# Substitutions in a minibinder against the flagellar protein FlgN

The target, FlgN from Alphaproteobacteria: MSDKTLAAQRVADLINDAERAMDQAMAKASILVAELPQLQAQAGLNASWAQPAIVSVCAALSDMTTARGSLISAHRSLSVIQRKLGLVTTLLPGNDKASEGPIVPTSAFGDDRVVALRA

The starting 72-residue minibinder: SNPNIDLYRIIKKRGLTDEQIASVFPLLLQAGKAKGWSEETKRDIKEGYEEMARESGDPELIKRYEEVVAAQ

The predicted pose of the binder on its target:
């Protein structure tokens, strides 16, 4: 055990938690934008009433998608630093188990459904 | 690479149905037109929508994707 190993595990926990929170926010915003047109119609409002809100939530989704890419980049940078510090021996991985496995997924981060992408 | 491919997979993993997701992407495209987003951003959204339609395996969703893109 070392203070570097404990710090690395804490950092991994924090970045994974931030990624999960981002994904959850994106999902909730997606539900909102998917339902707004229907809820507007149910309330008897014409299509232009909710348009500014829909556009704004869509912009937020686009921004969150970009921000998520930045989080993934930070995660990879931290993994590189951990490897250079000699923490290649089984840092307690979340899903990645990345003691030396490159976590440079050409097939998208965390997707267990992307096997077909390479086809 | 394309963050909008990640969008589909993220929200599907969080429990959205393919129908819910299929309604999100056209709204993203409409918002991009209304806000004057870059051509690269709009293209990336189209690619994410195409991936959603293809991965769904649903011919109706694929056809809707083609109709929405053709109307751009």
């Amino acid at each position: 055990m070392s203070d570097k190993t404990l710090a690395a595990q804490r950092v991994a926990d924090l970045i994974n938690d931030a990624e999960r929170a981002m994904d959850q926010a994106m999902a909730k915003a997606s539900i909102l934008v998917a339902e707004l047109p229907q809820l507007q119609a149910q309330a008897g409002l014409n299509a232009s009433w909710a348009q500014p809100a829909i556009v704004s939530v869509c912009a937020a989704l686009s921004d969150m998608t970009t921000a998520r890419g930045s989080l993934i980049s930070a995660h990879r940078s931290l993994s590189v630093i951990q490897r250079k510090l000699g923490l290649v021996t089984t840092l307690l991985p979340g899903n990645d188990k990345a003691s030396e496995g490159p976590i440079v997924p050409t097939s998208a981060f965390g997707d267990d459904r992307v096997v077909a992408l390479r086809a | 690479s394309n963050p909008n491919i990640d969008l589909y997979r993220i929200i599907k993993k969080r429990g959205l149905t393919d129908e819910q997701i299929a309604s999100v992407f056209p709204l993203l495209l409409q918002a991009g037109k209304a806000k004057g987003w870059s051509e690269e951003t709009k293209r990336d959204i189209k690619e994410g929508y195409e991936e959603m339609a293809r991965e769904s395996g649903d011919p109706e969703l694929i056809k809707r994707y083609e109709e929405v893109v053709a109307a751009q």

The site was a helical, largely nonpolar face of FlgN. Binder helix 1 and the following loop lay against target D23, M26, A27, S30, I31 and R68, while helix 2 and the next loop reached from target S30 and V33 across to I54, V55, C58, A59 and S62. All structures and binding effects described here were computed, not measured.

## K13R

Predicted binding was essentially unchanged by K13R in helix 1, so the start remained the working design. Lysine had no consistent partner, whereas arginine formed a salt bridge with target D23 and the binder shifted position. Exposed charge pairs often add little because water competes for both partners.

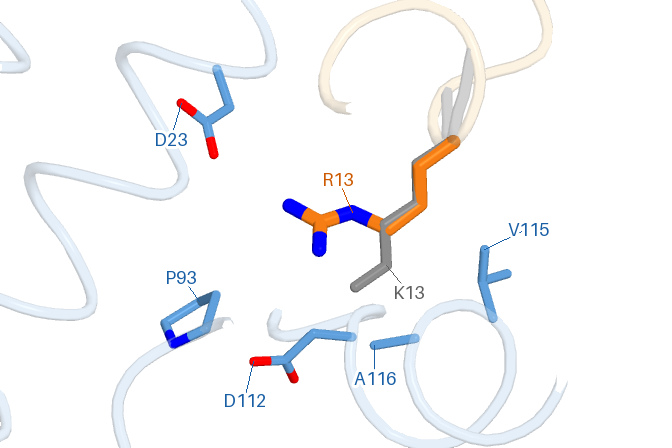
K13R with target D23, P93, D112, V115 and A116, the old binder overlaid on the new pose (old side chain gray, new orange, target residues blue). Dashes in these pictures mark polar contacts in a single prediction; the text goes by what most predictions agree on, which may be fewer bonds.

## T41K

T41K in helix 3 ranked higher and became the working design. Threonine had only grazed target S62, but the longer lysine hydrogen-bonded to it, a plausible source of the gain. Binder A34 also settled against target V55.

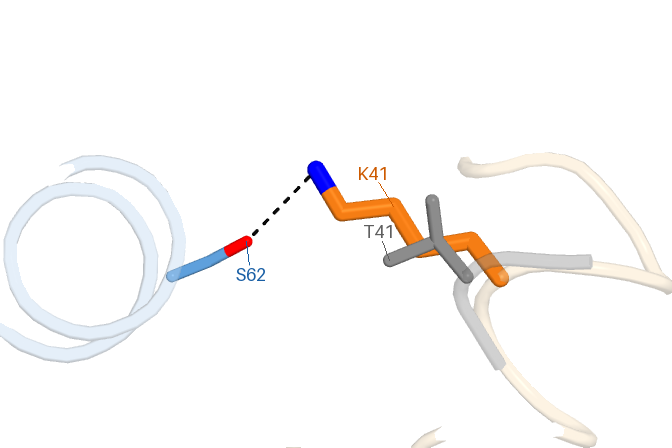
T41K beside target S62.

## L27Q

The helix 2 substitution L27Q ranked about level and was not kept. Glutamine preserved leucine's packing against target V33 and I54 and added a hydrogen bond to the V33 backbone. That bond may only have repaid the cost of partly burying an amide.

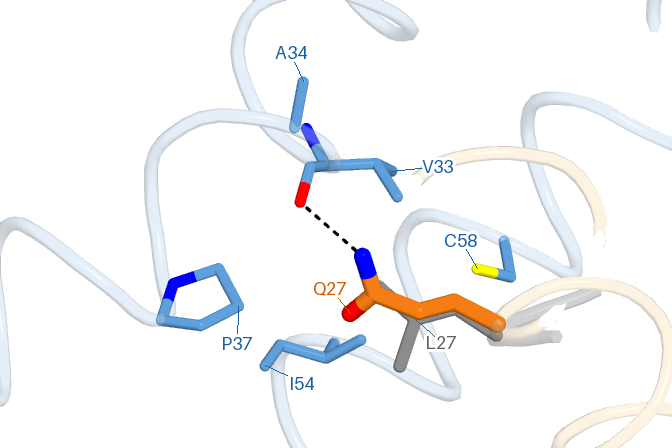
L27Q with target V33, A34, P37, I54 and C58, the old binder overlaid on the new pose.

## L16K

L16K, in the loop after helix 1, was expected to reduce affinity and was set aside. Leucine had covered target A27, S30 and I31, of which lysine retained only I31. A branched hydrocarbon probably suited this mostly nonpolar patch better than a flexible, charged chain.

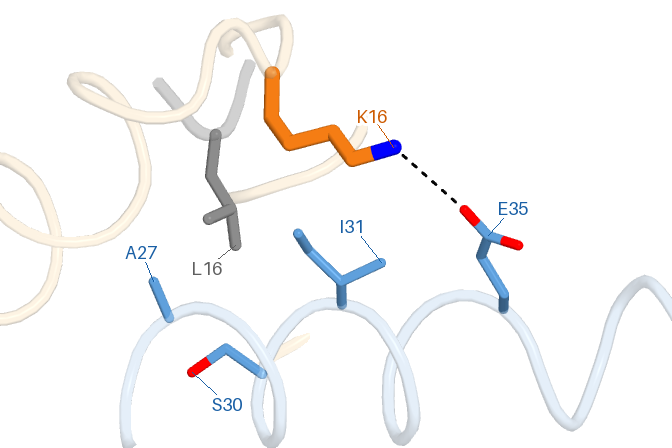
L16K with target A27, S30, I31 and E35.

## E60D

E60D in helix 4 made no appreciable difference to predicted binding and was not adopted. Neither acidic side chain made lasting contact with FlgN.

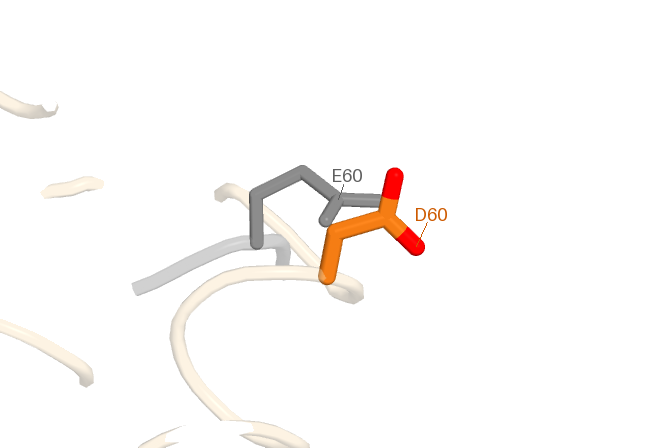
E60D, the old binder overlaid on the new pose, with no target residue near enough to draw.

## Q20F

The candidate with Q20F in helix 2 was expected to be a much weaker binder and was dropped. Glutamine had skimmed target I31, A34 and E35, while phenylalanine pressed against S30, I31 and A34. Binder L16 meanwhile lost target A27 and S30, and binder S23 lost target A34. The ring apparently made its contacts at its neighbors' expense, and a new salt bridge from binder K41 to target D63 did not compensate.

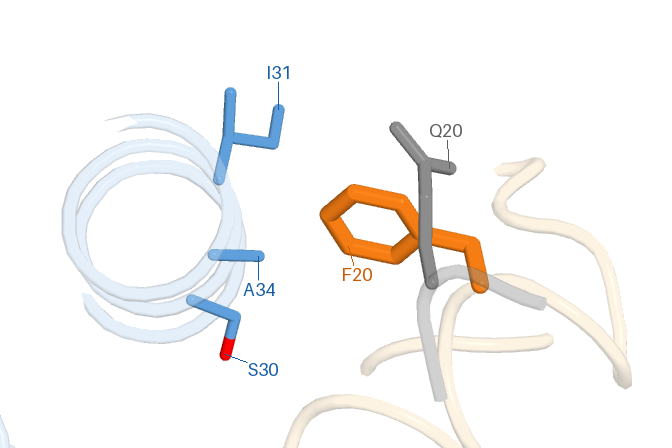
Q20F with target S30, I31 and A34, the old binder overlaid on the new pose.

## A31I

With A31I in helix 2, predicted binding stayed about the same, and alanine was retained. Both residues rested against target V55 and C58, so the extra hydrocarbon found room but no new partner.

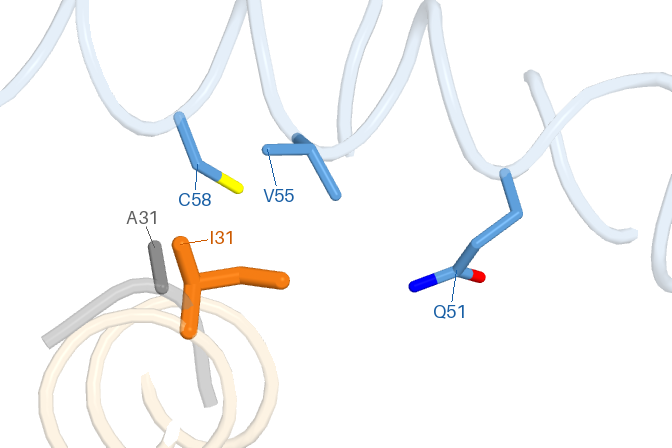
A31I with target Q51, V55 and C58, the old binder overlaid on the new pose.

## A31D

A31D, at the same position, gave a large predicted loss and was discarded. This candidate could not be placed reliably on FlgN, leaving its contacts unknown. Burying a carboxylate where alanine had met target V55 and C58 would probably be costly.

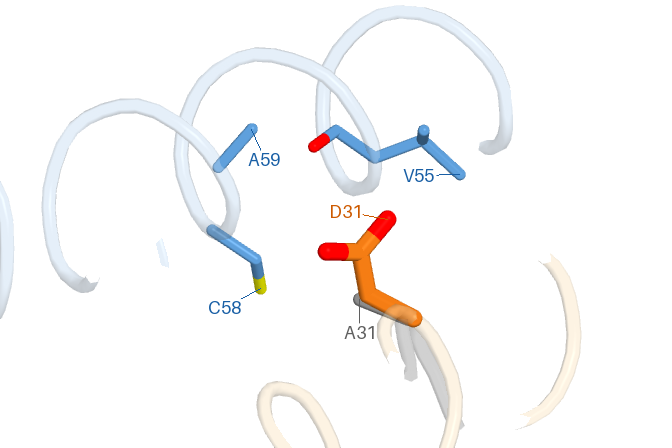
A31D with target V55, C58 and A59.

## I10T

I10T in helix 1 ranked alongside the working design without replacing it. Isoleucine had touched target D23, M26 and R68. Threonine kept D23, lost M26 and hydrogen-bonded to R68, suggesting an even trade of packing for polar contact.

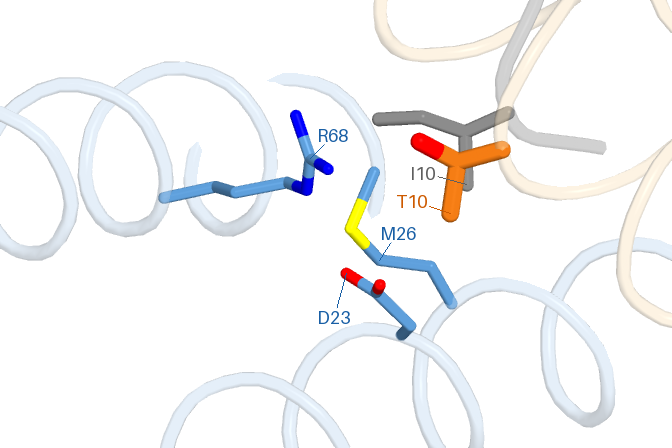
I10T with target D23, M26 and R68.

## L7D

Predicted binding was reduced by L7D in helix 1, so leucine stayed. Aspartate maintained the contact with target M26 and added packing and a hydrogen bond at target T65, but the binder shifted. Stripping water from a charge beside methionine may have cost more than the bond returned.

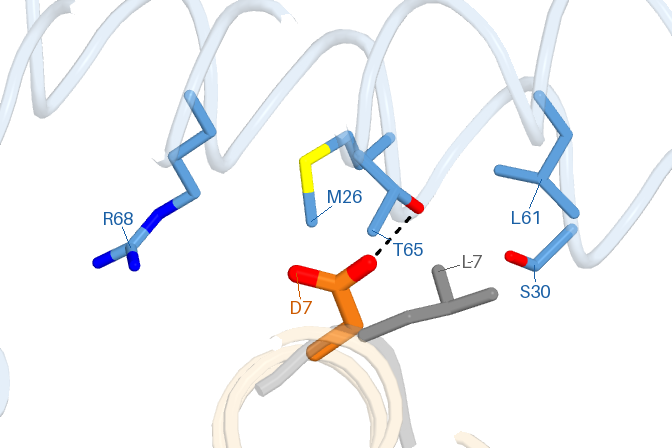
L7D with target M26, S30, L61, T65 and R68.

## S23R

S23R in helix 2 was expected to enhance affinity and joined T41K in the working design. Arginine lay against target A34, as serine had, and formed no salt bridge. Nearby, binder V24 gained target V33 and binder L27 gained target P37, although binder A34 lost target V55. The benefit may therefore have come from better seating of the helix.

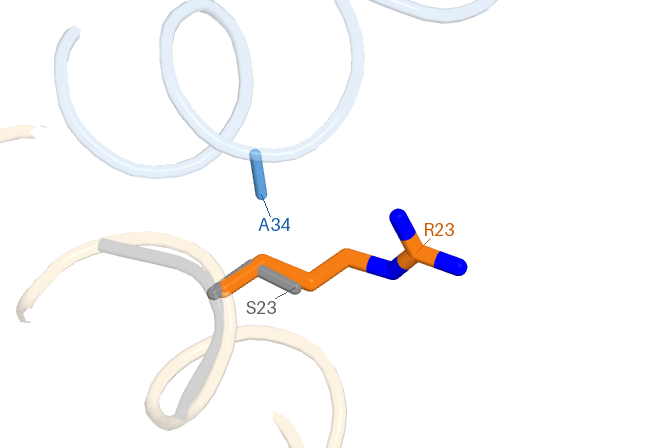
S23R beside target A34.

## R14A

R14A in helix 1 ranked lower and was not carried forward. Arginine had leaned on target A27, which alanine scarcely reached, and binder L16 lost its own contact with that residue. Arginine's long aliphatic stem seemed to serve as packing surface.

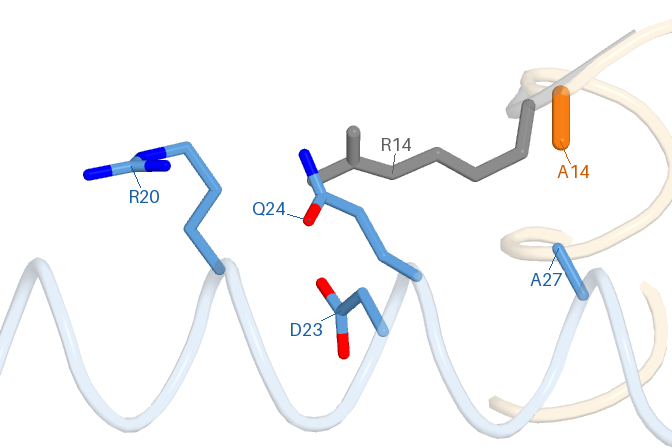
R14A with target R20, D23, Q24 and A27.

## N4Y

N4Y, early in helix 1, brought a predicted gain and was added to the working design. Asparagine had no regular contact with FlgN, whereas tyrosine hydrogen-bonded to target S62 and packed against T65. Its reach, combining a ring with a hydroxyl, probably explained the gain. Elsewhere, binder L28 picked up target L61 and binder V24 picked up target A34, while binder L7 lost target T65.

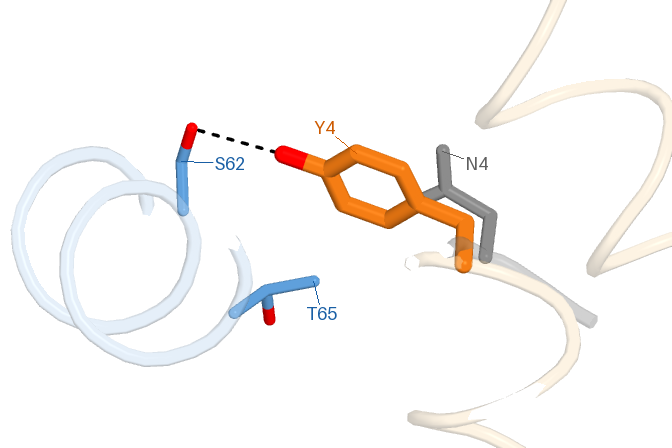
N4Y with target S62 and T65.

## A31W

The A31W candidate ranked far lower and was rejected. No dependable bound arrangement emerged, so there were no new contacts to read. Since isoleucine had been tolerated, tryptophan likely exceeded the space between helix 2 and target V55 and C58.

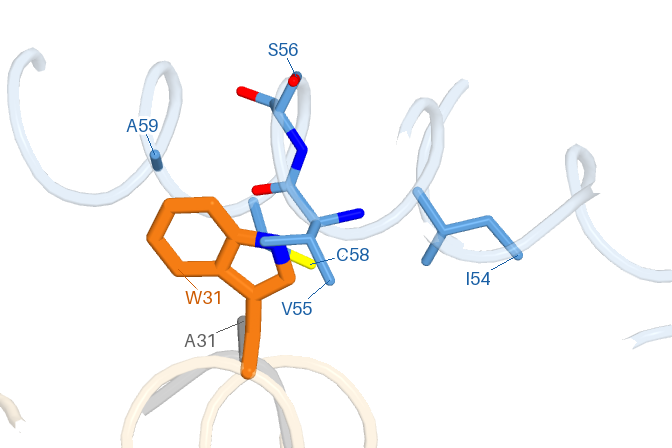
A31W overlaid on the earlier design's pose, with target I54, V55, S56, C58 and A59.

## V24S

V24S in helix 2 was expected to make a weaker binder, and valine was kept. Valine had spanned target S30, V33 and A34, but serine reached only V33. The smaller, polar side chain presumably left this patch underfilled.

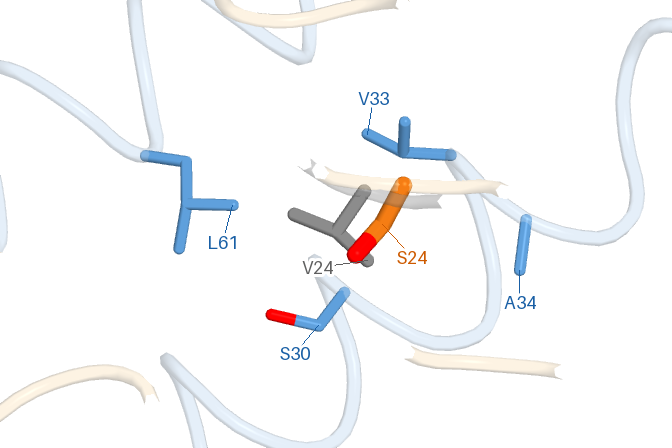
V24S with target S30, V33, A34 and L61.

## R14K

R14K left predicted binding effectively unchanged, and arginine remained in helix 1. Both side chains lay along target D23 and A27. Together with R14A, this suggested that a long, basic side chain sufficed, with no special need for the guanidinium group.

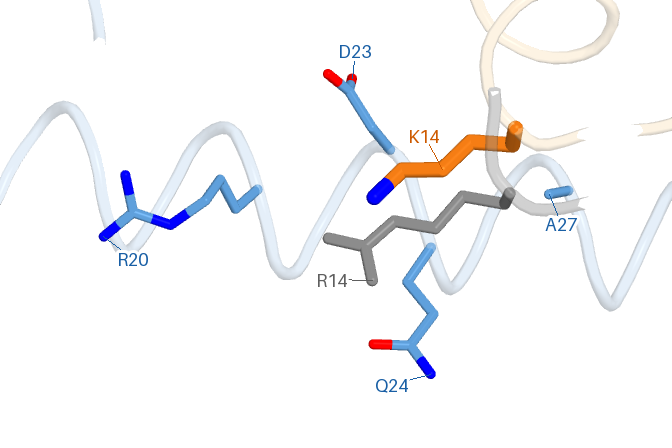
R14K with target R20, D23, Q24 and A27.

## L28I

L28I in helix 2 produced a predicted loss and was not taken up. Both isomers touched target C58 and L61, so the contacts did not explain the result. Branching closer to the backbone may have fitted the helix or the interface less well.

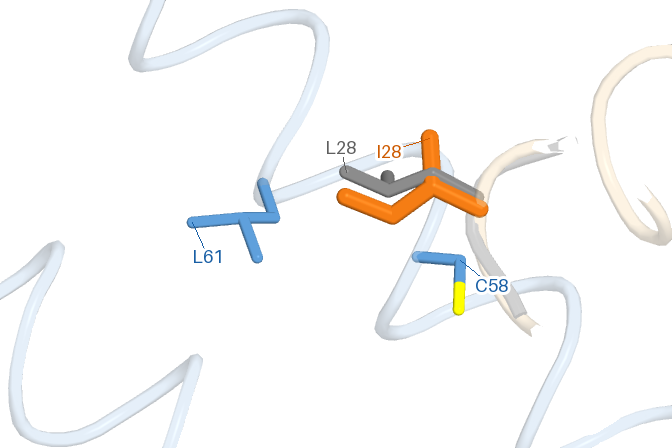
L28I with target C58 and L61.

## The design with N4Y, S23R and T41K

The best design overall carried N4Y, S23R and T41K and was expected to be a much stronger binder than the start, with a confidently predicted interface.

Its sequence: SNPYIDLYRIIKKRGLTDEQIARVFPLLLQAGKAKGWSEEKKRDIKEGYEEMARESGDPELIKRYEEVVAAQ

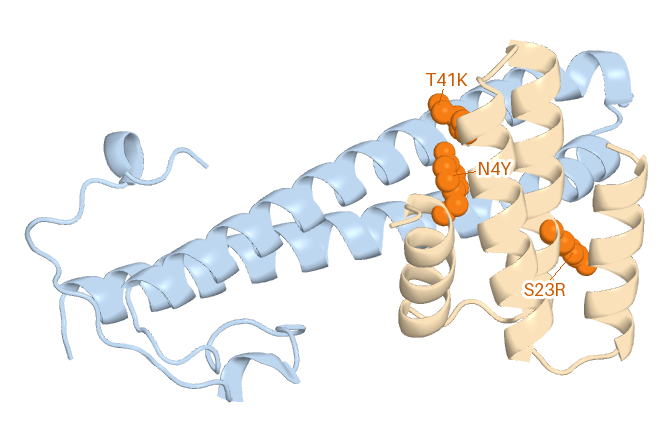
The whole final complex, with FlgN pale blue, the binder pale orange and side chains that differ from the start as orange spheres.

## What FlgN wanted from a binder

The predictions favored a nonpolar center: binder L16 over target A27, S30 and I31, binder V24 over target S30, V33 and A34, and binder L7 and L28 around target L61. Binder position 31 accepted alanine or isoleucine against target V55 and C58, and position 14 did best with a long arginine or lysine beside target A27. Binder K35 and W37 also made contact but were never varied.

Around that center, the predictions preferred longer side chains, with binder Y4 and K41 hydrogen-bonding to target S62 and binder R23 lying against target A34. Binder positions 10 and 27 tolerated neutral polar residues that kept some packing and formed a hydrogen bond.

In the binder, the models argued against aspartate at 7 or 31, lysine at 16, bulky aromatics at 20 or 31, alanine at 14, serine at 24 and isoleucine at 28. Added contacts alone did not ensure a predicted gain, particularly when they displaced existing packing.